# Side-chain swaps in a minibinder against a CHAD domain-containing protein

Target sequence: MKPQVVELRGVTTARELARRVIGTRAQEVGRLAAAFEGREKAQLHDFRIACKRLRYALERFSALEPSLEAASQQFALLQDALGEAHDRDVLLTILPPAMGETQRRLQLEREVCVIAAAAMWEALKEPAQRLLSHHF

Starting binder sequence: DFIRILKWILEVLKQVDNPELKEELKKVAKAFIELYEEGGGDPEDEEEFIELVKEIKEFIKEE

The predicted pose of the binder on its target:
Amino acid sequence: MKPQVVELRGVTTARELARRVIGTRAQEVGRLAAAFEGREKAQLHDFRIACKRLRYALERFSALEPSLEAASQQFALLQDALGEAHDRDVLLTILPPAMGETQRRLQLEREVCVIAAAAMWEALKEPAQRLLSHHF
Amino acid sequence: DFIRILKWILEVLKQVDNPELKEELKKVAKAFIELYEEGGGDPEDEEEFIELVKEIKEFIKEE
């Protein structure tokens, strides 16, 4: 999945740059959060990539604003839960049919990870909206 | 693996305010615990696993 392009025209300060980059990444995360409606592996994977990009931007610019580091840590937890779901989705595609009990366990673990990620995202919706509005 | 997932379940249950998501997580956590208890899984630390399961079950009952 290609990252959304960041508009840089008129940027003259490091703070303006941070707001443009973080705002674009937060918008992309917000758009892809529809992944939690269907919870399909491809959509959750794209959402995880968007979260990774936002987390990286928050870390990169955290020297400008301490609250960005706290937001980055929250998105890191969300990314970790989605990563655990992804690992199980990969394993489920390669296990032989004869391992049905293992497949059932992996599917349950996957569901836990996805639901935990959805709950973490619910906690992050308001902080993400503030990042879209450049309130840092 | 199982211990890590149980720790995440407990942490999220403590933090989630959305009742629909909380109930969904409780149902899946219960199914996961029951599957392990039926199958006699191979926990890395049986004592820690048992304690986590107890704490999760108490959390589920409080609601």

The target is a CHAD domain-containing protein from a Vulcanimicrobiota bacterium, and the binder is a 63-residue minibinder. The site is almost entirely helical. One stretch of the target presents Leu77, Asp80, Ala81, Glu84 and Arg88. Another, from Arg105 to Ala123, mixes charged side chains with nonpolar ones such as Val112, Ile115, Ala116 and Met120, and a loop adds Arg39.

All structures and binding changes described here are computational predictions, not experimental observations. Each mutant is built from and compared with the reference, meaning the best design so far. The initial reference is the starting binder, which cannot be placed on the target with confidence.

## Ala31Arg

Ala31Arg, in the binder's second helix, is predicted to be harmful. A methyl group gives way to a long, positively charged side chain, but neither version has a reliable pose, so contacts cannot explain the result. The swap is dropped.

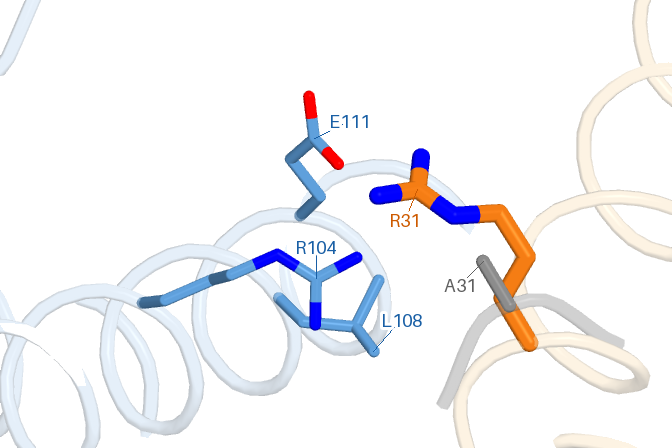
Ala31Arg, with the old side chain in gray, the new one in orange, and target Arg104, Leu108 and Glu111 in blue. Here and below, any dashes link polar atoms that lie close in one sampled model; the text counts only contacts that most of the models share.

## Glu11Ile + Asp17Lys + Gly41Val

Together, Glu11Ile + Asp17Lys + Gly41Val are expected to help, and this mutant becomes the reference. The swaps remove negative charges from the first helix and a loop, and replace a flexible loop glycine. The binder now adopts a defined pose, yet none of the new residues touches the target consistently. The benefit may be indirect and cannot be assigned to any one swap.

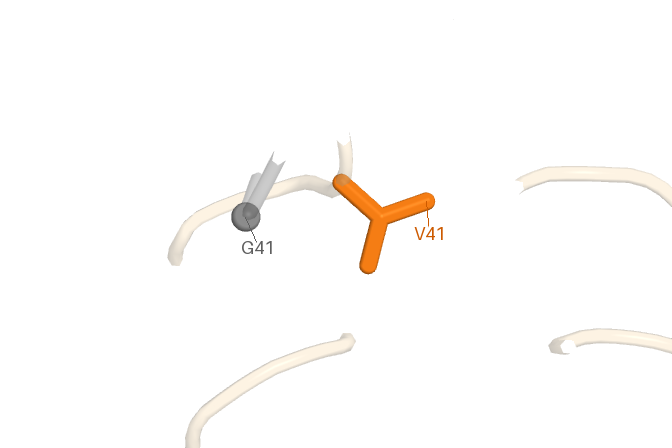
Gly41Val, with the old binder laid onto the new pose and no target residue near enough to draw.

## Leu21Ala

Leu21Ala is expected to hurt severely. In the reference, this second-helix leucine rests against target Ala118 and Glu122, whereas with alanine the binder's placement becomes uncertain. A methyl group is probably too short to maintain that packing, and leucine stays.

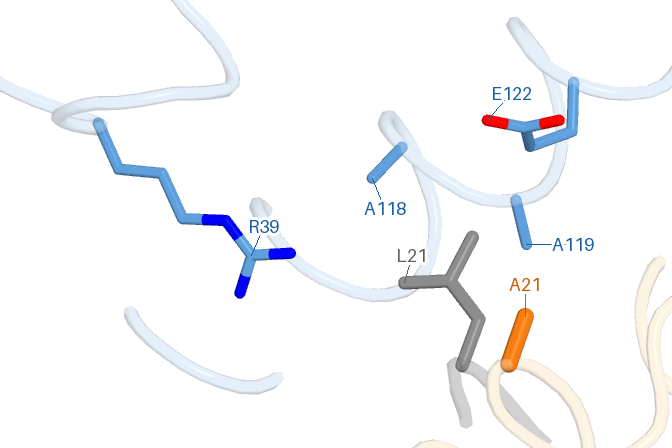
Leu21Ala beside target Arg39, Ala118, Ala119 and Glu122.

## Val16Ile + Glu24Val + Phe32Tyr

The combination Val16Ile + Glu24Val + Phe32Tyr is predicted to be harmful and is set aside. Before the swaps, the binder's loop residue Val16 touches target Ala119. In the second helix, Glu24 forms a salt bridge with target Arg39 and lies against Ile115, close to the like-charged Glu111, while Phe32 covers target Glu109 and Val112. The mutant has no dependable pose. Losing the salt bridge is a plausible cause, although the other swaps may contribute.

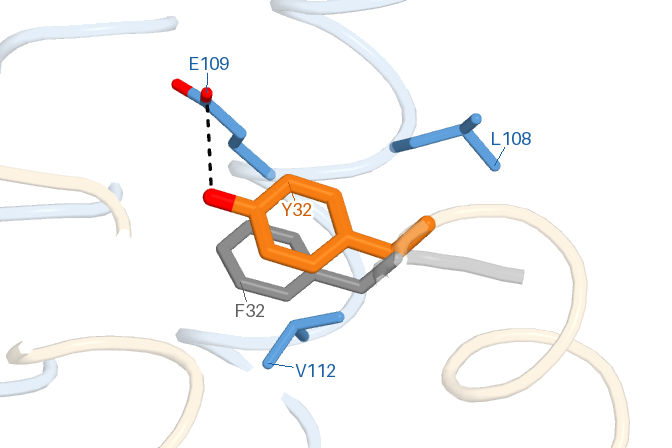
Phe32Tyr with target Leu108, Glu109 and Val112.

## Trp8Phe + Ile9Lys + Glu24Asp

Introducing Trp8Phe + Ile9Lys + Glu24Asp is expected to hurt, so the reference stands. In its first helix, Trp8 meets target Asp80, Ala81, Glu84 and Met120, and Ile9 meets target Val112. The mutant cannot be positioned reliably. Lysine may bring charge into a nonpolar contact, and the shorter aspartate may struggle to reach target Arg39, but this mutant cannot separate the three effects.

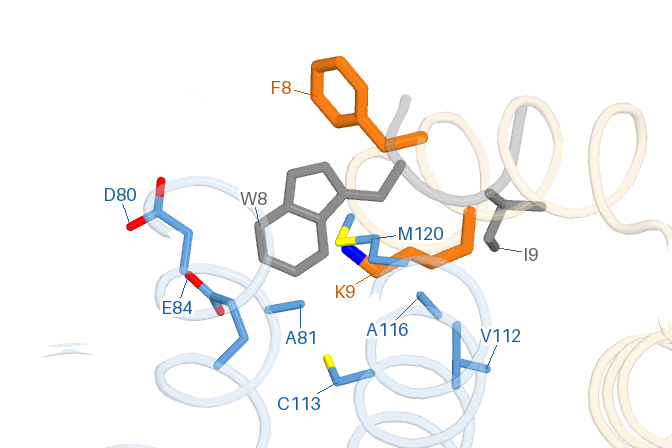
Trp8Phe + Ile9Lys among target residues including Asp80, Glu84, Val112 and Met120.

## Asn18Gly

In the loop before the binder's second helix, Asn18Gly is predicted to be harmful. The asparagine only grazes target Glu122, which seems too little to explain why the mutant lacks a clear pose. Glycine may instead make the loop too flexible. Asparagine is retained.

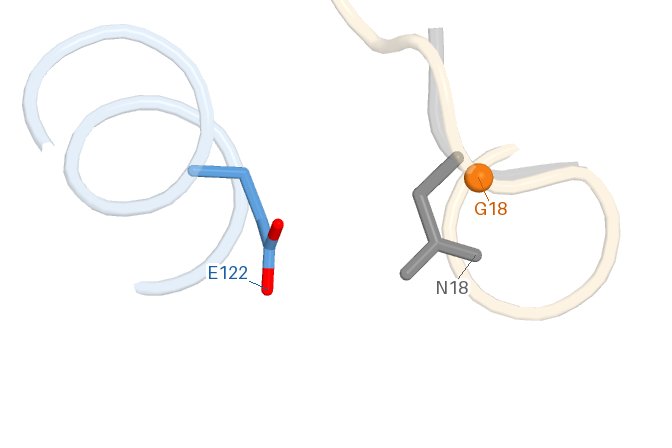
Asn18Gly near target Glu122.

## Trp8Phe

On its own, Trp8Phe is expected to help greatly, and it enters the reference. Phenylalanine keeps the tryptophan's contacts with target Asp80, Ala81, Glu84 and Met120 and adds Leu77. Elsewhere, binder Ile5 gains target Glu109 and binder Ile11 gains target Leu77, while binder Leu35 parts from target Arg105.

The smaller ring appears to let the first helix seat better. The result also suggests that the earlier triple mutant suffers from Ile9Lys, Glu24Asp or both, showing how a combination can conceal a useful swap.

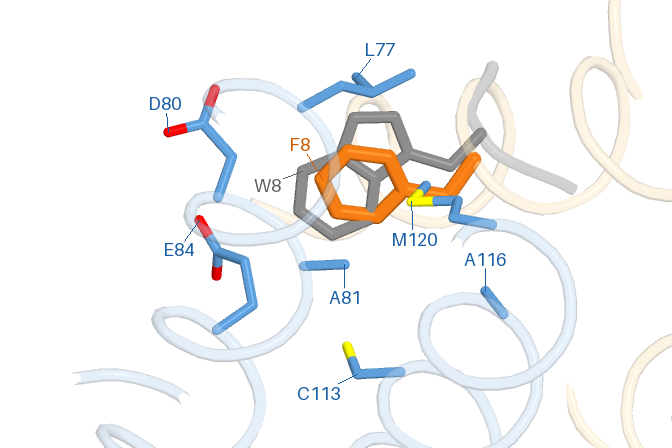
Trp8Phe with target residues including Leu77, Asp80, Ala81, Glu84 and Met120.

## Ile5Val

Ile5Val is predicted to be very harmful and is not kept. From the first helix, isoleucine spans target Glu109, Val112 and Cys113, but valine, one carbon smaller, reaches only Val112. New packing of binder Arg4 against target Glu84, and of binder Tyr36 against target Glu109, apparently cannot compensate for the lost reach.

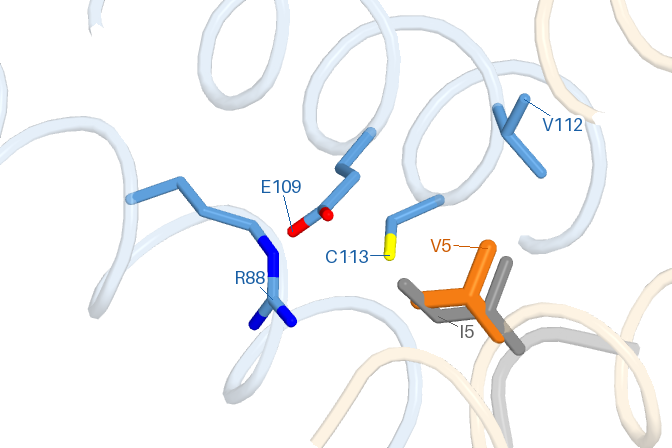
Ile5Val facing target Arg88, Glu109, Val112 and Cys113.

## Ile5Val + Phe8Leu + Leu21Asn

The swaps Ile5Val + Phe8Leu + Leu21Asn are expected to hurt badly, and all are discarded. They shorten position 5, remove the ring at position 8, and put a polar amide where binder Leu21 meets target Ala118, Ala119 and Glu122. No trustworthy pose remains. Since Ile5Val alone carries a large predicted penalty, the cost of the other two is unknown.

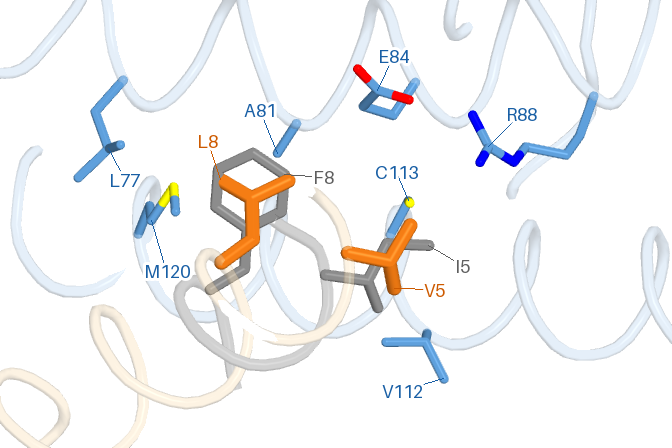
Ile5Val + Phe8Leu amid target residues including Leu77, Glu84, Val112 and Met120.

## Phe8Val + Ala31Leu + Leu35Gln

Phe8Val + Ala31Leu + Leu35Gln is predicted to be highly harmful, leaving the reference unchanged. Where phenylalanine bridges both helical stretches of the site, valine merely brushes target Ala116 and Met120. Binder Ile11 also loses target Leu77, and binder Val12 loses target Ala119. Positions 31 and 35 touch target Leu108 and Arg105, respectively, with either side chain. The missing ring is therefore the likeliest cause, though it is not tested alone.

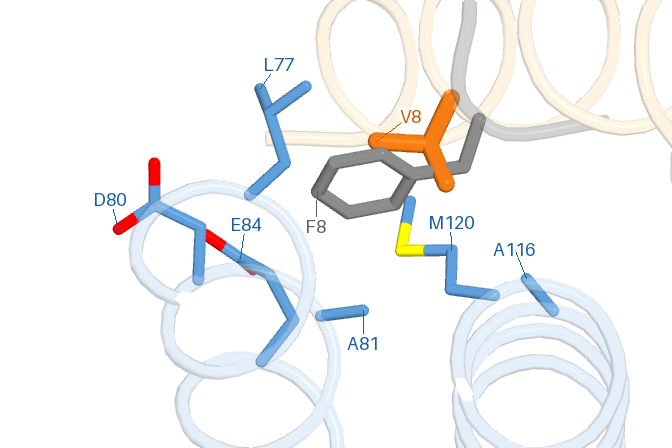
Phe8Val against target Leu77, Asp80, Ala81, Glu84, Ala116 and Met120.

## Val12Gly

Val12Gly, in the first helix, is predicted to be helpful and is carried forward. Valine sits against target Ala116, Ala119 and Met120, while glycine only skims the alanines. Around it, however, binder Ile11 gains target Met120, binder Gln15 gains target Ala123, and binder Leu25 gains target Ala116, although Phe8 loses target Leu77.

Glycine usually destabilizes a helix. Here, removing the side chain may let the two surfaces approach closely enough to outweigh that cost.

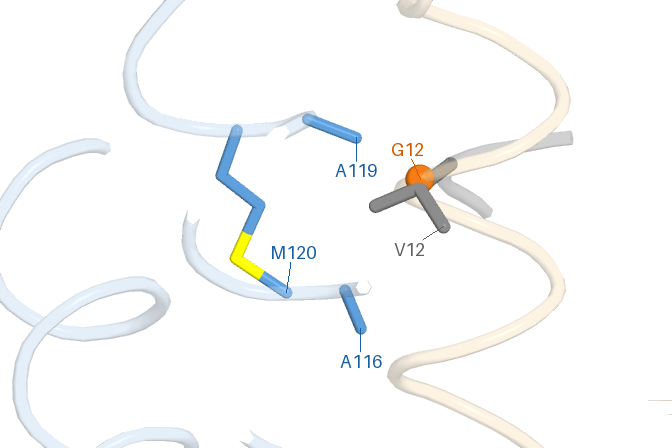
Val12Gly opposite target Ala116, Ala119 and Met120.

## Ile5Leu

Ile5Leu is predicted to be harmless but offers no clear gain, so isoleucine stays. Leucine preserves the contacts with target Glu109, Val112 and Cys113 and adds Arg88, and binder Glu24 no longer lies close to target Glu111. Set beside valine, this suggests that side-chain size matters more here than the position of the branch.

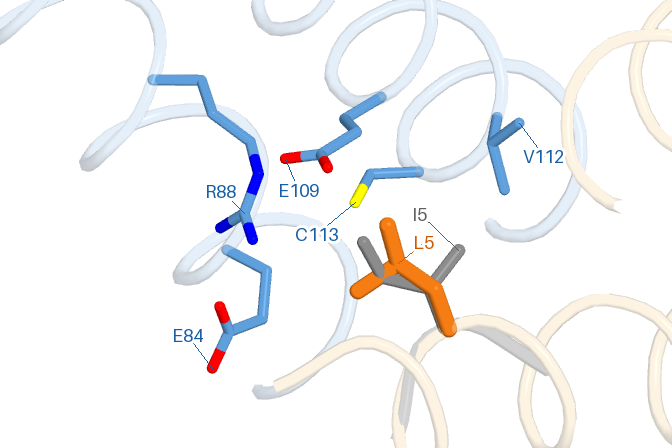
Ile5Leu with target Glu84, Arg88, Glu109, Val112 and Cys113.

## Arg4Lys

Little change is expected from Arg4Lys. Either side chain extends from the first helix to form salt bridges with target Asp80 and Glu84, and both lie against Glu84. A long, positively charged residue seems sufficient for this acidic patch. The reference keeps arginine.

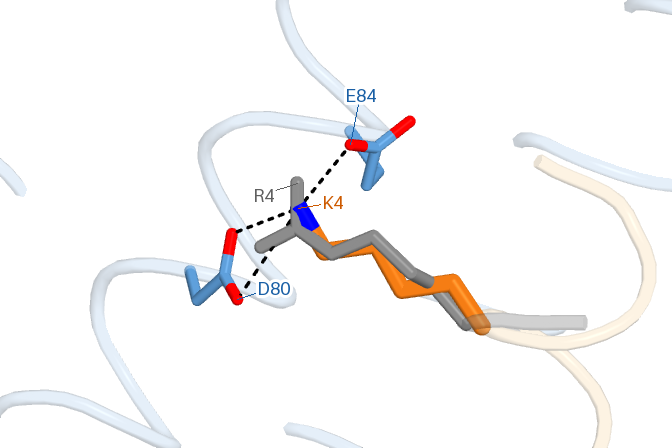
Arg4Lys beside target Asp80 and Glu84.

## Asn18Asp

The loop swap Asn18Asp is predicted to be neutral and is not adopted. In the current reference, asparagine makes no lasting contact with the target. Aspartate gains a backbone hydrogen bond with target Glu122 but also brings like charges together, and these effects may cancel.

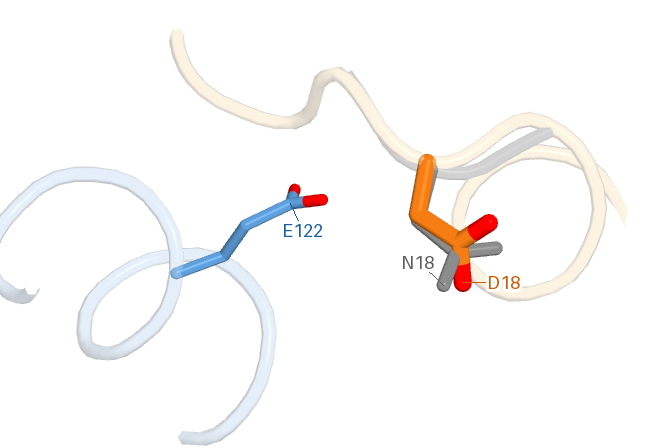
Asn18Asp next to target Glu122.

## Gln15Leu

At the end of the first helix, Gln15Leu is expected neither to help nor to hurt. Glutamine touches target Ala123, and leucine also reaches Met120. A nonpolar side chain suits these partners, yet the added contact brings no evident advantage, and glutamine remains.

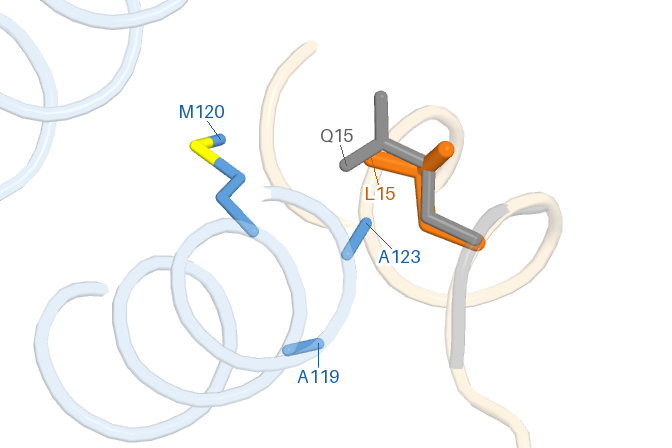
Gln15Leu near target Ala119, Met120 and Ala123.

## Phe8Tyr

Phe8Tyr is predicted to be harmless, without displacing the reference. Both rings contact target Asp80, Ala81, Glu84 and Met120, and the hydroxyl adds no new partner. Together with the tryptophan comparison, this points to a preference for a single aromatic ring.

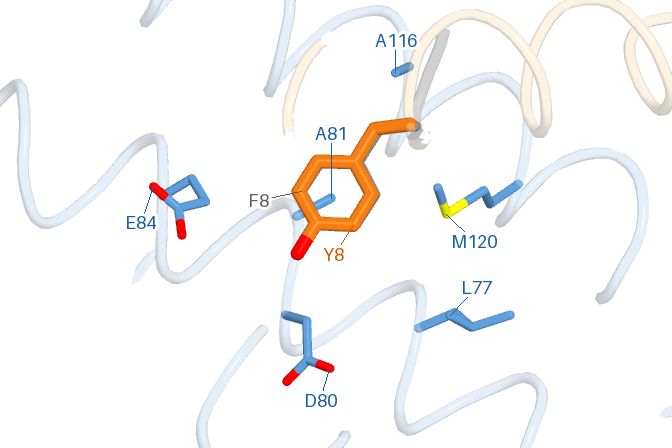
Phe8Tyr among target Leu77, Asp80, Ala81, Glu84, Ala116 and Met120.

## Ile9Phe

The first-helix swap Ile9Phe is expected to hurt substantially and is rejected. Both residues touch target Val112, but binder Leu25 loses its contact with target Ala116. The bulkier ring may crowd the space between the binder's helices and the target, although the contacts only partly explain so large an effect.

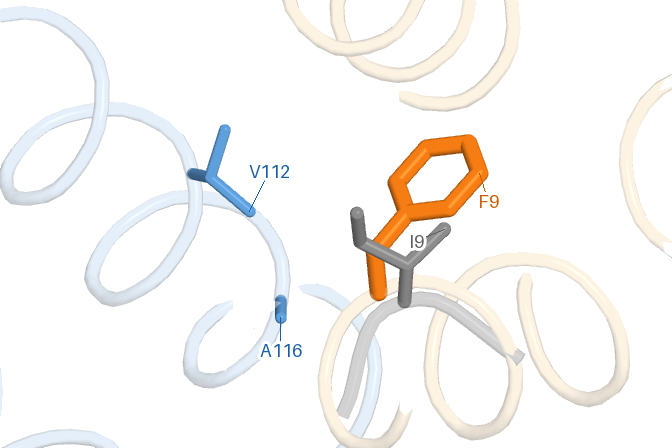
Ile9Phe with target Val112 and Ala116.

## Asp1Arg

Asp1Arg is expected to make little difference, and aspartate is kept. At the binder's amino terminus, either residue has only glancing contact with target Glu84 and Arg88. The position is probably too peripheral for a charge reversal to matter.

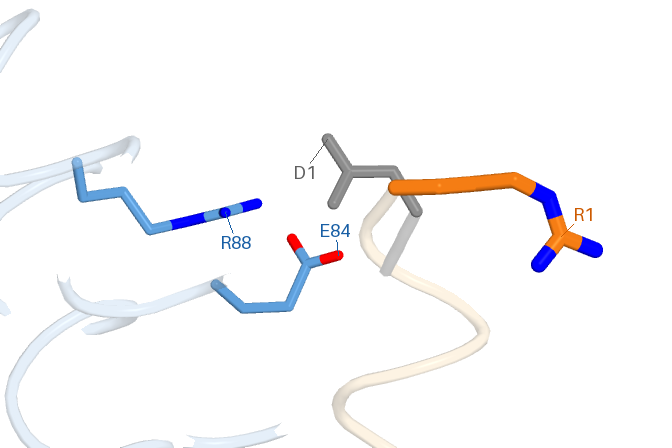
Asp1Arg near target Glu84 and Arg88.

## Tyr36Ala

Tyr36Ala, in the second helix, is predicted to be harmless. The tyrosine's hydrogen bond to target Glu109 disappears, as does the salt bridge between binder Arg4 and target Asp80. These polar links may contribute little because water competes for the same groups. With nothing gained, the reference retains tyrosine.

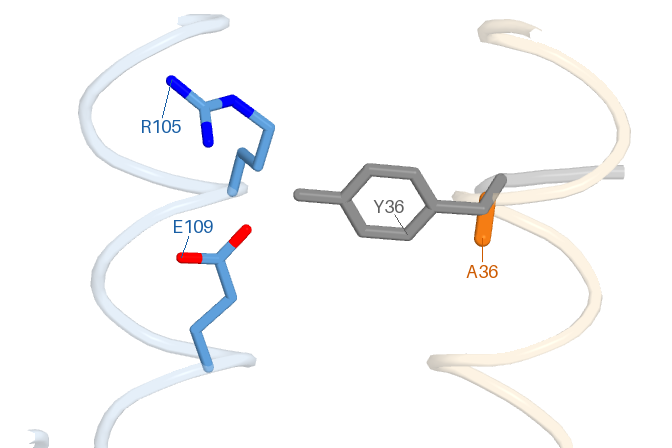
Tyr36Ala alongside target Arg105 and Glu109.

## The final design

The best design overall is the reference established by Val12Gly. It carries Trp8Phe + Glu11Ile + Val12Gly + Asp17Lys + Gly41Val, has a confidently modelled interface, and is predicted to bind far better than the starting binder.

Final binder sequence: DFIRILKFILIGLKQVKNPELKEELKKVAKAFIELYEEGGVDPEDEEEFIELVKEIKEFIKEE

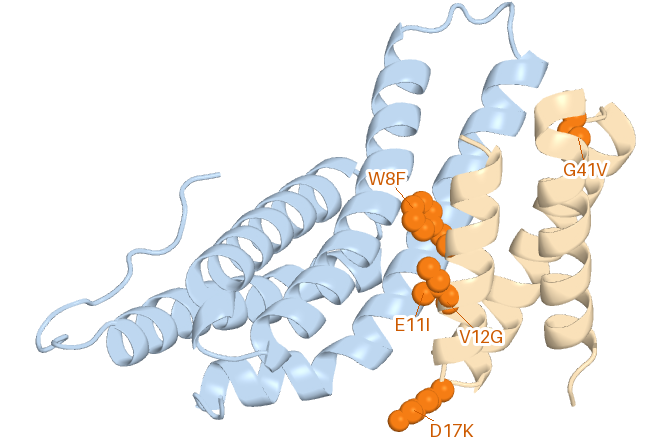
The final complex, with the target in pale blue, the binder in pale orange, and side chains that differ from the start as orange spheres.

## What this target wants from a binder

The predictions favor two helices with closely fitted, mostly nonpolar faces. On the binder's first helix, position 5 needs the reach of isoleucine or leucine to span target Glu109, Val112 and Cys113. Position 8 prefers phenylalanine or tyrosine against target Ala81, Glu84 and Met120. Isoleucine suits position 9, and glycine is favored over valine at position 12, opposite target Ala116 and Ala119. Binder Ile11 adds packing against target Leu77 and Met120, while arginine or lysine at position 4 complements target Asp80 and Glu84.

On the second helix, the predictions favor leucine at position 21, against target Ala118 and Ala119. Binder Glu24 pairs with target Arg39, and binder Leu25, Val28, Ala31 and Phe32 cover the target from Leu108 to Ala116, though their individual contributions to this interface are not isolated. Positions 1, 15 and 36 tolerate the swaps tried.

The changes to avoid, according to the predictions, are shrinking binder positions 5 or 21, placing tryptophan at 8 or phenylalanine at 9, and introducing glycine at 18. Arginine at 31 is disfavored in the starting binder. Aliphatic residues at 8, lysine at 9 and replacements for Glu24 are suspect only from combined swaps. Overall, the predictions reward a side chain sized to its place more consistently than an additional contact.